# Tuning a minibinder against a protein acetyllysine N-acetyltransferase

Target, a protein acetyllysine N-acetyltransferase from Pseudomonadota: MLDFYNWRRRNALAAEPNSAHRALARAQARLASMGGRLFLCTQNVDDLHERGGAEAVTHMHGALLRARCTGCGHGFACRGDILRADPCPGCARTGTLRPDIVWFGEMPMHLEAIDARLREADLFVAIGTSGSVYPAAGYVMQARSLGIRTCELNLEPSDNAVLFDEARYGPASGTVPAFLADLGLA

Starting binder, a minibinder of 67 residues in three helices: NRFSDEEIEVLRRSVQRAYEQMLEGRAERRAAGEASEPGVDALSDAELREKVIEMYPSTVREVLRQQ

Predicted complex (target, then binder):
Amino acid sequence: MLDFYNWRRRNALAAEPNSAHRALARAQARLASMGGRLFLCTQNVDDLHERGGAEAVTHMHGALLRARCTGCGHGFACRGDILRADPCPGCARTGTLRPDIVWFGEMPMHLEAIDARLREADLFVAIGTSGSVYPAAGYVMQARSLGIRTCELNLEPSDNAVLFDEARYGPASGTVPAFLADLGLA
Amino acid sequence: NRFSDEEIEVLRRSVQRAYEQMLEGRAERRAAGEASEPGVDALSDAELREKVIEMYPSTVREVLRQQ
Repeated sequence: MLDFYNWRRRNALAAEPNSAHRALARAQARLASMGGRLFLCTQNVDDLHERGGAEAVTHMHGALLRARCTGCGHGFACRGDILRADPCPGCARTGTLRPDIVWFGEMPMHLEAIDARLREADLFVAIGTSGSVYPAAGYVMQARSLGIRTCELNLEPSDNAVLFDEARYGPASGTVPAFLADLGLA
Repeated sequence: NRFSDEEIEVLRRSVQRAYEQMLEGRAERRAAGEASEPGVDALSDAELREKVIEMYPSTVREVLRQQ
């Protein structure tokens, strides 16, 4: 288990932000300068949004660049391999360290904060959520019940497409920057 | 409730898939002999289904509980 996530962490560190990451970060900054807010919530466990310039990114599935001790709960930044014999920096136990991510079939993080931010939104945008089981259907239906505009930006129509008011299809590197430019946020 | 039958069906399928993933994750951890997350792996099937509904926003939870 640790070897697989150590490999994924190394790959995440080697990856580079794309035009969608950078466009979202610029849009966030521009909206802030206008007195607004872009709340960015991601299922991704890499740090590419942050390296693209985004701030206060909410990772509902946690972060590969963080680790947690299952013995004492101590969380810490971790950019290297996690080895079975590594001691927890908080409690010194061995064999207790794991990536600070949501594993398959575990509860997502930050659910209360995400719900609160959606209730305040004027626009809900789902990006890259093809066939996703959990977050989009619930959030888009809540947005609709509150009269919030909804838009899907995806490679192809998602399973939830019927729930959205608007949609654009194609690679995120094209659709995200174009959509943000049309909103005056590019 | 202001949702069409089609919209409710999309939501119902989303919940069913999430529940199935939780069951599958629990089964995989048990088969591997791995330590479980106490908040999920110890739940009865009924408790797990309620936990899945709690993952959804509050407005949507009422719709789900009527189903």

The site centres on the target loop S132 to P135 and the helix that follows it, A136 to L146. On one side lies the target's F104 to P108 loop, and on the other a patch formed by D159, N160, V162 and L163. The binder lays helix 1 across this surface, with further contacts from around the junction of helices 2 and 3.

All structures and effects here are computed, and none is measured by experiment. Each mutant is made from the best design so far, called the baseline, and compared with it.

## 1. M22F

Entry for M22F, binder against the target: essentially no predicted change from the baseline. In binder helix 1, M22 rests on target G105, E106 and M107. The aromatic ring keeps these neighbours and also reaches target Y134. Elsewhere, binder S14 loses its hydrogen bond to target V133 and binder E37 its salt bridge to target R68, so gains and losses may cancel. The change is not kept.

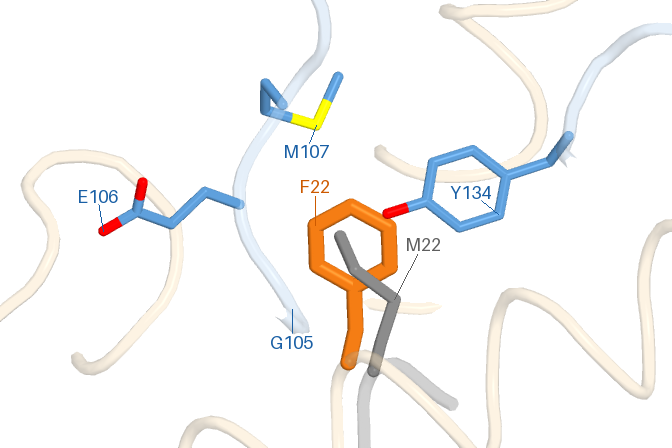
M22F, with the old side chain in gray, the new one in orange, and target G105, E106, M107 and Y134 in blue. Only one of the repeated predictions is pictured each time, with dashes for its possible hydrogen bonds; the text counts only contacts that most of the models share.

## 2. F3I and P57Y

In silico, the affinity of the F3I and P57Y mutant declines sharply relative to the baseline. Both positions are in binder loops: F3 lies against target M141 and S145, and P57 against target G138, Y139 and Q142. The mutant cannot be placed reliably on the target, so there are no new contacts to read. Tyrosine may be too bulky so near the target helix, but the loss of the F3 ring could matter too. Both changes are dropped.

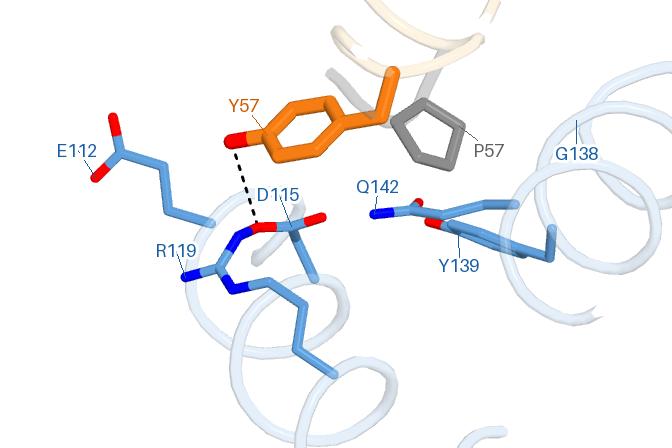
P57Y beside target E112, D115, R119, G138, Y139 and Q142.

## 3. S14E

With S14E, predicted binding goes up. The serine, in binder helix 1, hydrogen-bonds to the backbone of target V133. The longer glutamate instead lies along target Y134, P135 and A137 and bonds to the backbone of A136 and A137.

These last residues begin a target helix. The first turn of a helix has unpaired NH groups and a partial positive charge, so a carboxylate that caps it is a likely source of the gain. Binder S58 loses a hydrogen bond to target R119, among other shifts, yet the balance is favorable. S14E joins the baseline.

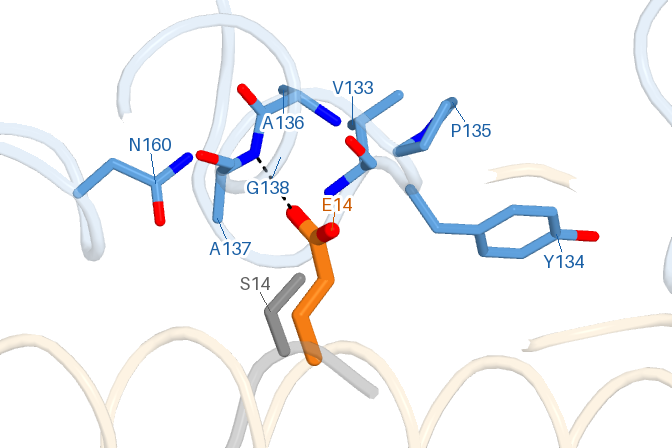
S14E with target V133 through G138 and N160.

## 4. N1Q and L11A

The predicted affinity conferred by N1Q with L11A trails that of the baseline. At the binder's N-terminus, N1 bonds to the backbone of target R144 and S145, while glutamine keeps only the S145 bond. In helix 1, A11 still touches target M141, as the larger leucine does. The lost bond or the smaller nonpolar surface could contribute, but this pair does not separate them. The baseline stays.

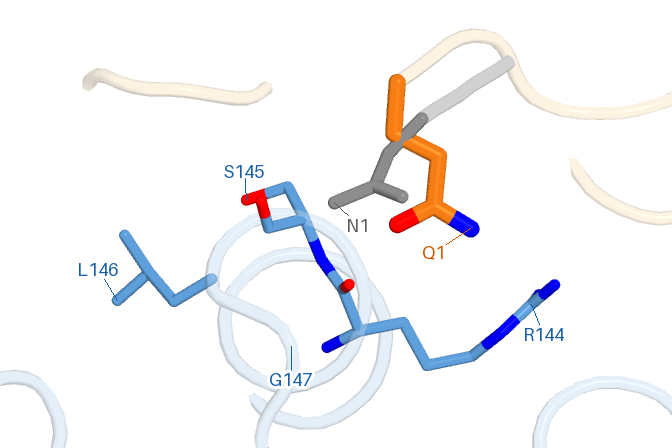
N1Q near target R144, S145, L146 and G147.

## 5. R49K

Where R49K is made, the binder's modelled affinity is about preserved. Neither residue makes lasting contact with the target from this position in helix 2, and both are positively charged, so the interface probably senses little difference. R49 is retained.

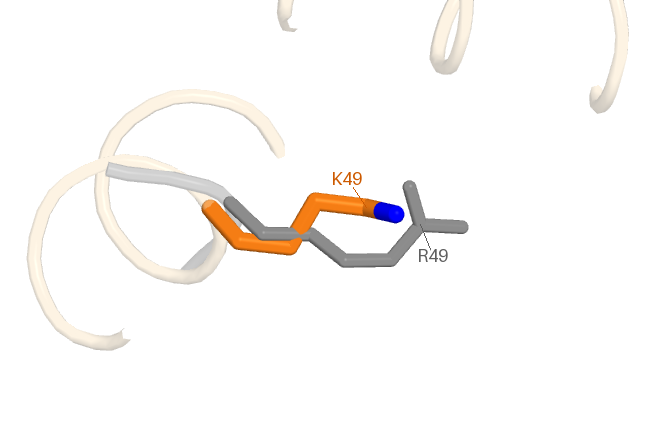
R49K, with no target residue near enough to draw.

## 6. E14N

Entry for E14N: a large predicted regression from the baseline. Asparagine still touches target A137, but it bonds to the backbone of target G131 instead of A136 and A137. Binder M22 also loses contact with target Y134. The shorter, neutral side chain appears unable to cap the target helix. E14 stays.

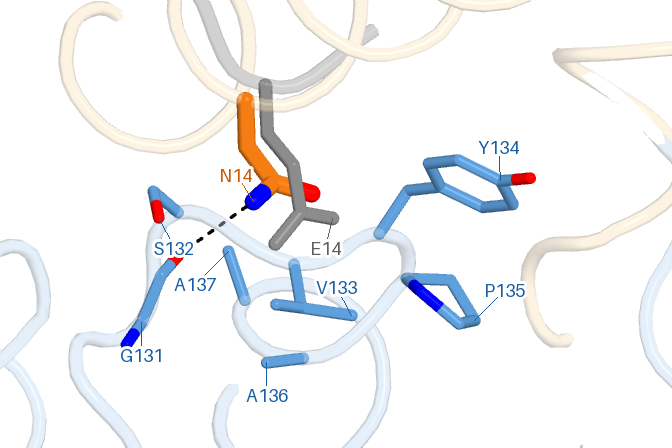
E14N alongside target G131 through A137.

## 7. F3M and E24I

In silico, affinity falls far below the baseline for F3M with E24I. Binder F3 lies on target M141 and R144, whereas methionine reaches only M141. In helix 1, I24 touches target F104 just as the glutamate does, but binder R29 loses its bond to the F104 backbone. Contacts thin out at both ends of the interface, and either change could be responsible. Neither is kept.

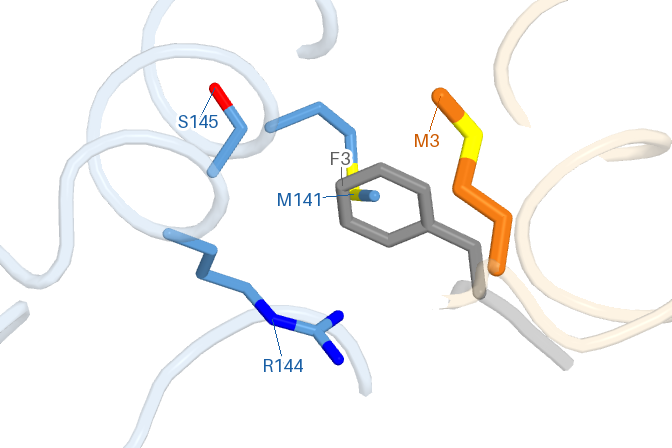
F3M against target M141, R144 and S145.

## 8. E14Q and P57V

With E14Q and P57V, computed binding goes down steeply. Q14 keeps the backbone bonds to target A136 and A137 and adds one to G131, but no longer lies against Y134 and P135. V57 keeps the proline's contact with target Q142 and adds D115. The result hints that charge at binder position 14 matters beyond hydrogen bonding, though removing a rigid proline from the loop could also explain it. The baseline is unchanged.

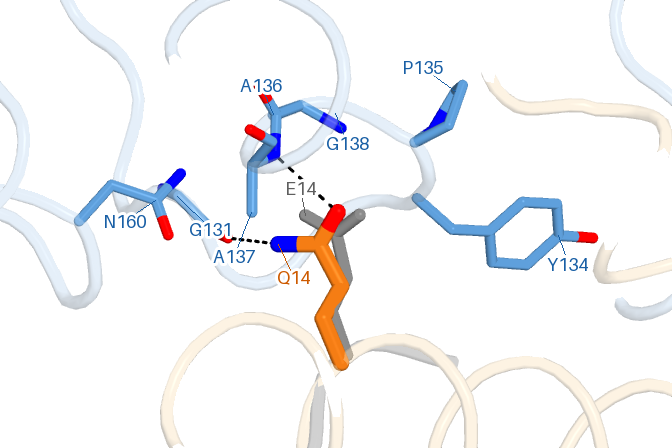
E14Q with target G131, Y134 through G138, and N160.

## 9. N1Q and E14A

The expected affinity conferred by N1Q with E14A trails the baseline by a wide margin. Alanine has no side-chain group to bond to the target helix and only grazes target A137. Q1 likewise gives up the backbone bonds to target R144 and S145 and just brushes them. Given the result for E14N alone, the missing cap is the likelier cause, although N1Q may contribute. Both are discarded.

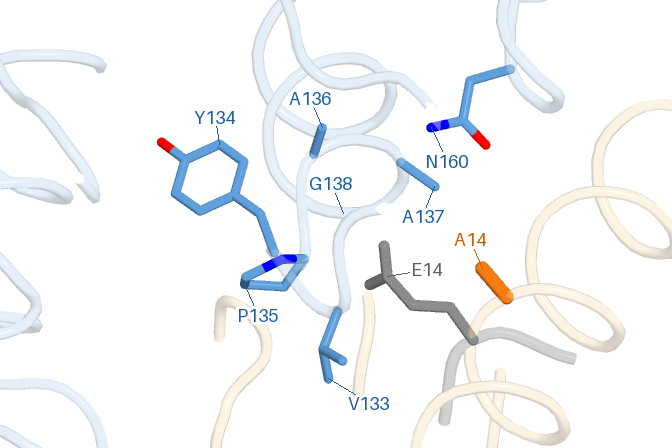
E14A facing target V133 through G138 and N160.

## 10. E14K and P57Y

Where E14K and P57Y are made, predicted affinity drops heavily. No dependable bound structure emerges, so any explanation rests on chemistry. Lysine would bring a positive charge to the helix end that glutamate caps, and tyrosine puts a large ring where proline meets target Q142. P57Y is also in mutant 2, which likewise could not be placed, so lysine cannot take the blame alone. The baseline holds.

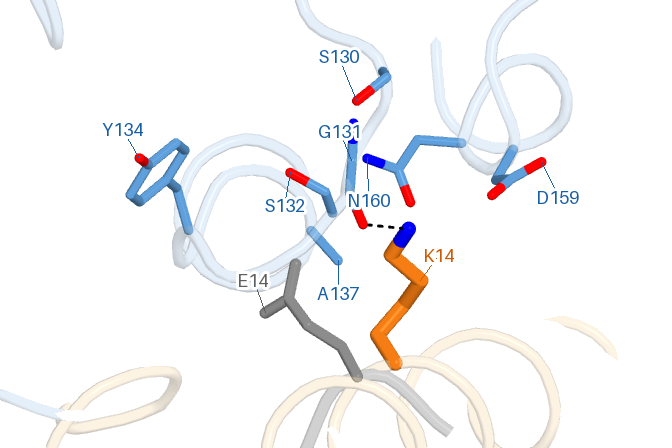
E14K among target S130, G131, S132, Y134, A137, D159 and N160.

## 11. N1K

Entry for N1K: no appreciable change from the baseline in predicted binding. Lysine makes no persistent contact, so the asparagine's backbone bonds to target R144 and S145 disappear at little cost. Bonds from a mobile chain end probably add little, which also makes them a weak explanation for mutants 4 and 9. N1 is retained.

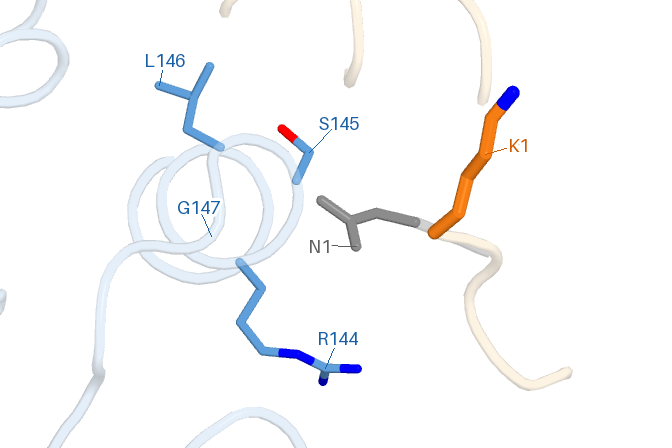
N1K near target R144, S145, L146 and G147.

## 12. E7L

In silico, the E7L mutant's affinity declines greatly relative to the baseline. E7, in binder helix 1, forms a salt bridge with target R144 while lying against V162 and L163. Leucine touches target M141, R144 and L163 but cannot pair with the charge. Binder F3 also loses target R144, and binder N1 loses S145. The salt bridge seems to organize this end of the interface in a way that nonpolar contact does not replace. E7 stays.

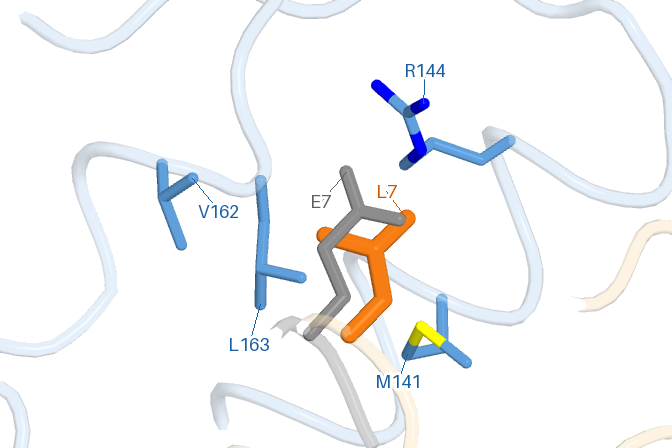
E7L with target M141, R144, V162 and L163.

## 13. N1Y and T59Y

With N1Y and T59Y, modelled binding stays roughly put. Y1 trades the asparagine's backbone bonds for a different hydrogen bond to target R144, resting on R144 and S145. In binder helix 3, T59 only skims target Q142 and S145, while Y59 leans on S145 and bonds to Q142 through its own backbone. The contacts do not explain why this brings no gain. Neither change is carried forward.

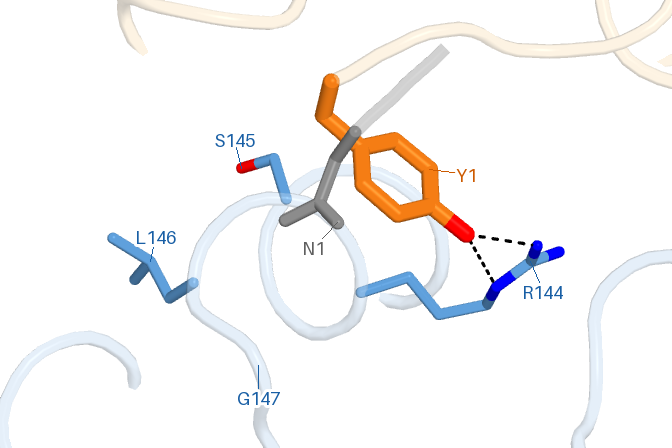
N1Y beside target R144, S145, L146 and G147.

## 14. E34Q

The predicted affinity conferred by E34Q about equals that of the baseline. From a binder loop, E34 makes glancing contact with target M1 and W103, and glutamine with W103 alone. Binder E37 loses its salt bridge to target R68 and binder K51 its contact with target M107, suggesting that these outlying contacts bear little load. E34 remains.

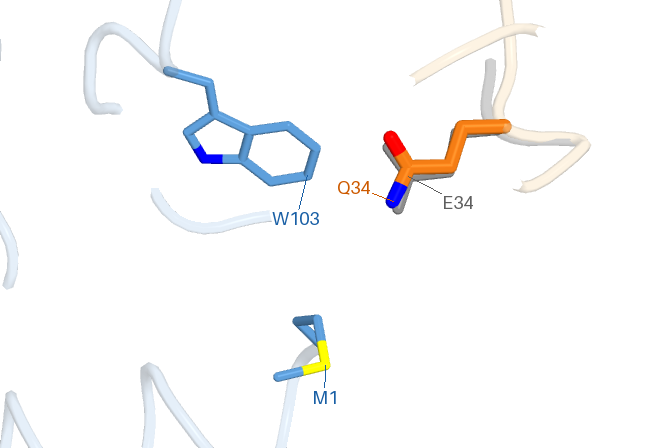
E34Q with target M1 and W103.

## 15. T59N

Where T59N is made, the binder's predicted affinity climbs. In place of threonine's faint contacts, asparagine hydrogen-bonds to target S145, rests on Q142 and bonds to Q142 through its own backbone. The backbone of binder V60 now bonds to Q142 as well. Y59 also makes a backbone bond without a gain, so the benefit plausibly comes from the fuller polar network that a compact amide allows. T59N joins S14E in the baseline.

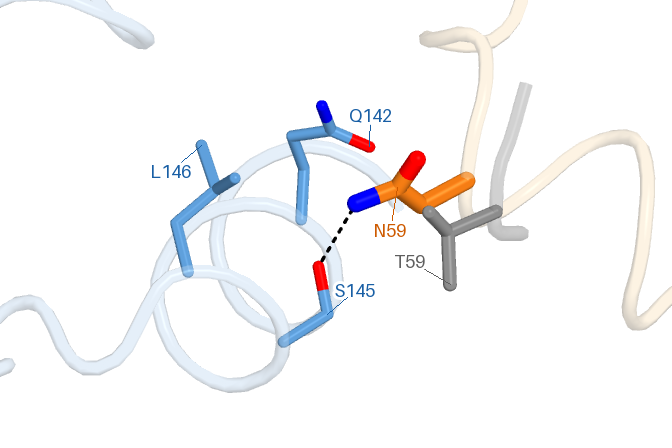
T59N against target Q142, S145 and L146.

## 16. L11A and M22F

Entry for L11A with M22F: a predicted improvement on the baseline. A11 keeps the contact with target M141. F22 adds target E106 to the methionine's contacts with G105, M107 and Y134. Around it, binder R29 moves its bond from the backbone of target F104 to G105, binder V40 meets target M107, and the backbone of binder V52 bonds to target Y134.

M22F alone is neutral in the starting design, and L11A is part of a losing pair in mutant 4. The gain may therefore depend on their combination or on the changes already kept, perhaps through a slight resettling of helix 1. Both enter the baseline.

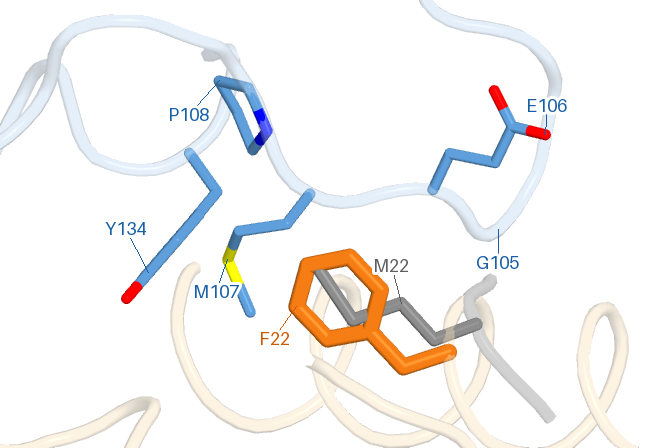
M22F with target G105, E106, M107, P108 and Y134.

## 17. Q21Y and M55D

In silico, the affinity of the Q21Y and M55D mutant declines relative to the baseline. In helix 1, Y21 keeps the glutamine's contact with target F104 and adds bonds to the backbone of W103 and G105. In helix 2, M55 sits among target L111, Y134, P135 and Y139. Aspartate bonds to Y134 but loses L111 and Y139, and binder V52 loses its own bond to Y134. A charge in this nonpolar patch probably costs more than the new bonds return, although neither change is tested alone. Both are dropped.

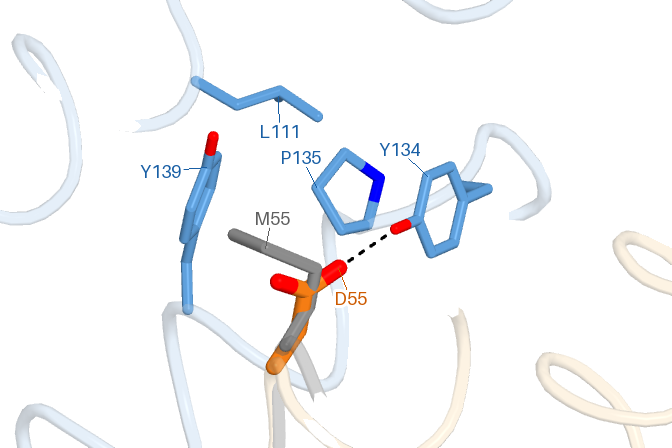
M55D among target L111, Y134, P135 and Y139.

## The resulting design

The best design overall carries L11A, S14E, M22F and T59N: NRFSDEEIEVARREVQRAYEQFLEGRAERRAAGEASEPGVDALSDAELREKVIEMYPSNVREVLRQQ

It is predicted to bind far better than the start, and its interface is modelled with confidence. Binder N59 is not among the steady contacts in this last model, where P57 lies against target Q142 and S145, so the bonds seen in mutant 15 deserve some caution.

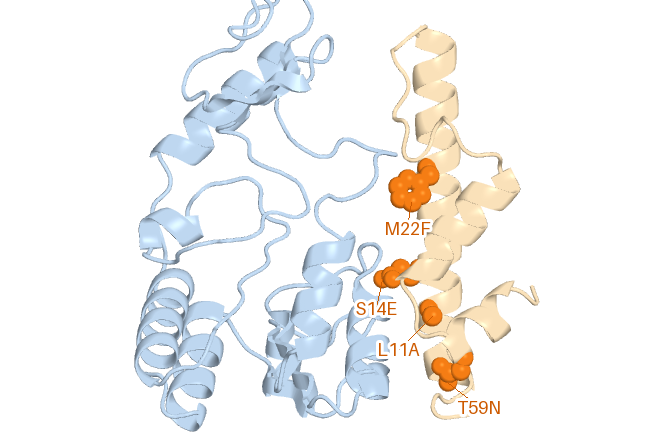
The final complex, with the target in pale blue, the binder in pale orange and the side chains that differ from the start as orange spheres.

## What this target wants from a binder

The predictions most clearly favor glutamates at binder positions 14 and 7. E14 appears to cap the target helix at A136 and A137, and E7 pairs with target R144. A small polar amide is favored at binder position 59, near target Q142 and S145. An aromatic ring at 22, against target G105 to M107 and Y134, is favored together with alanine at 11. Paired changes give weaker support for keeping the binder's aromatic F3 on target M141 and R144, nonpolar M55 near target L111 and Y139, and compact P57 against the target helix.

The predictions disfavor a neutral or positive side chain at binder position 14 and a nonpolar replacement at 7, and less certainly a bulky ring at 57 or a charge at 55. The single changes at binder positions 1, 34 and 49 make little difference. Added contacts alone do not ensure a predicted gain, and the models favor side chains whose length and charge suit the part of the target they face.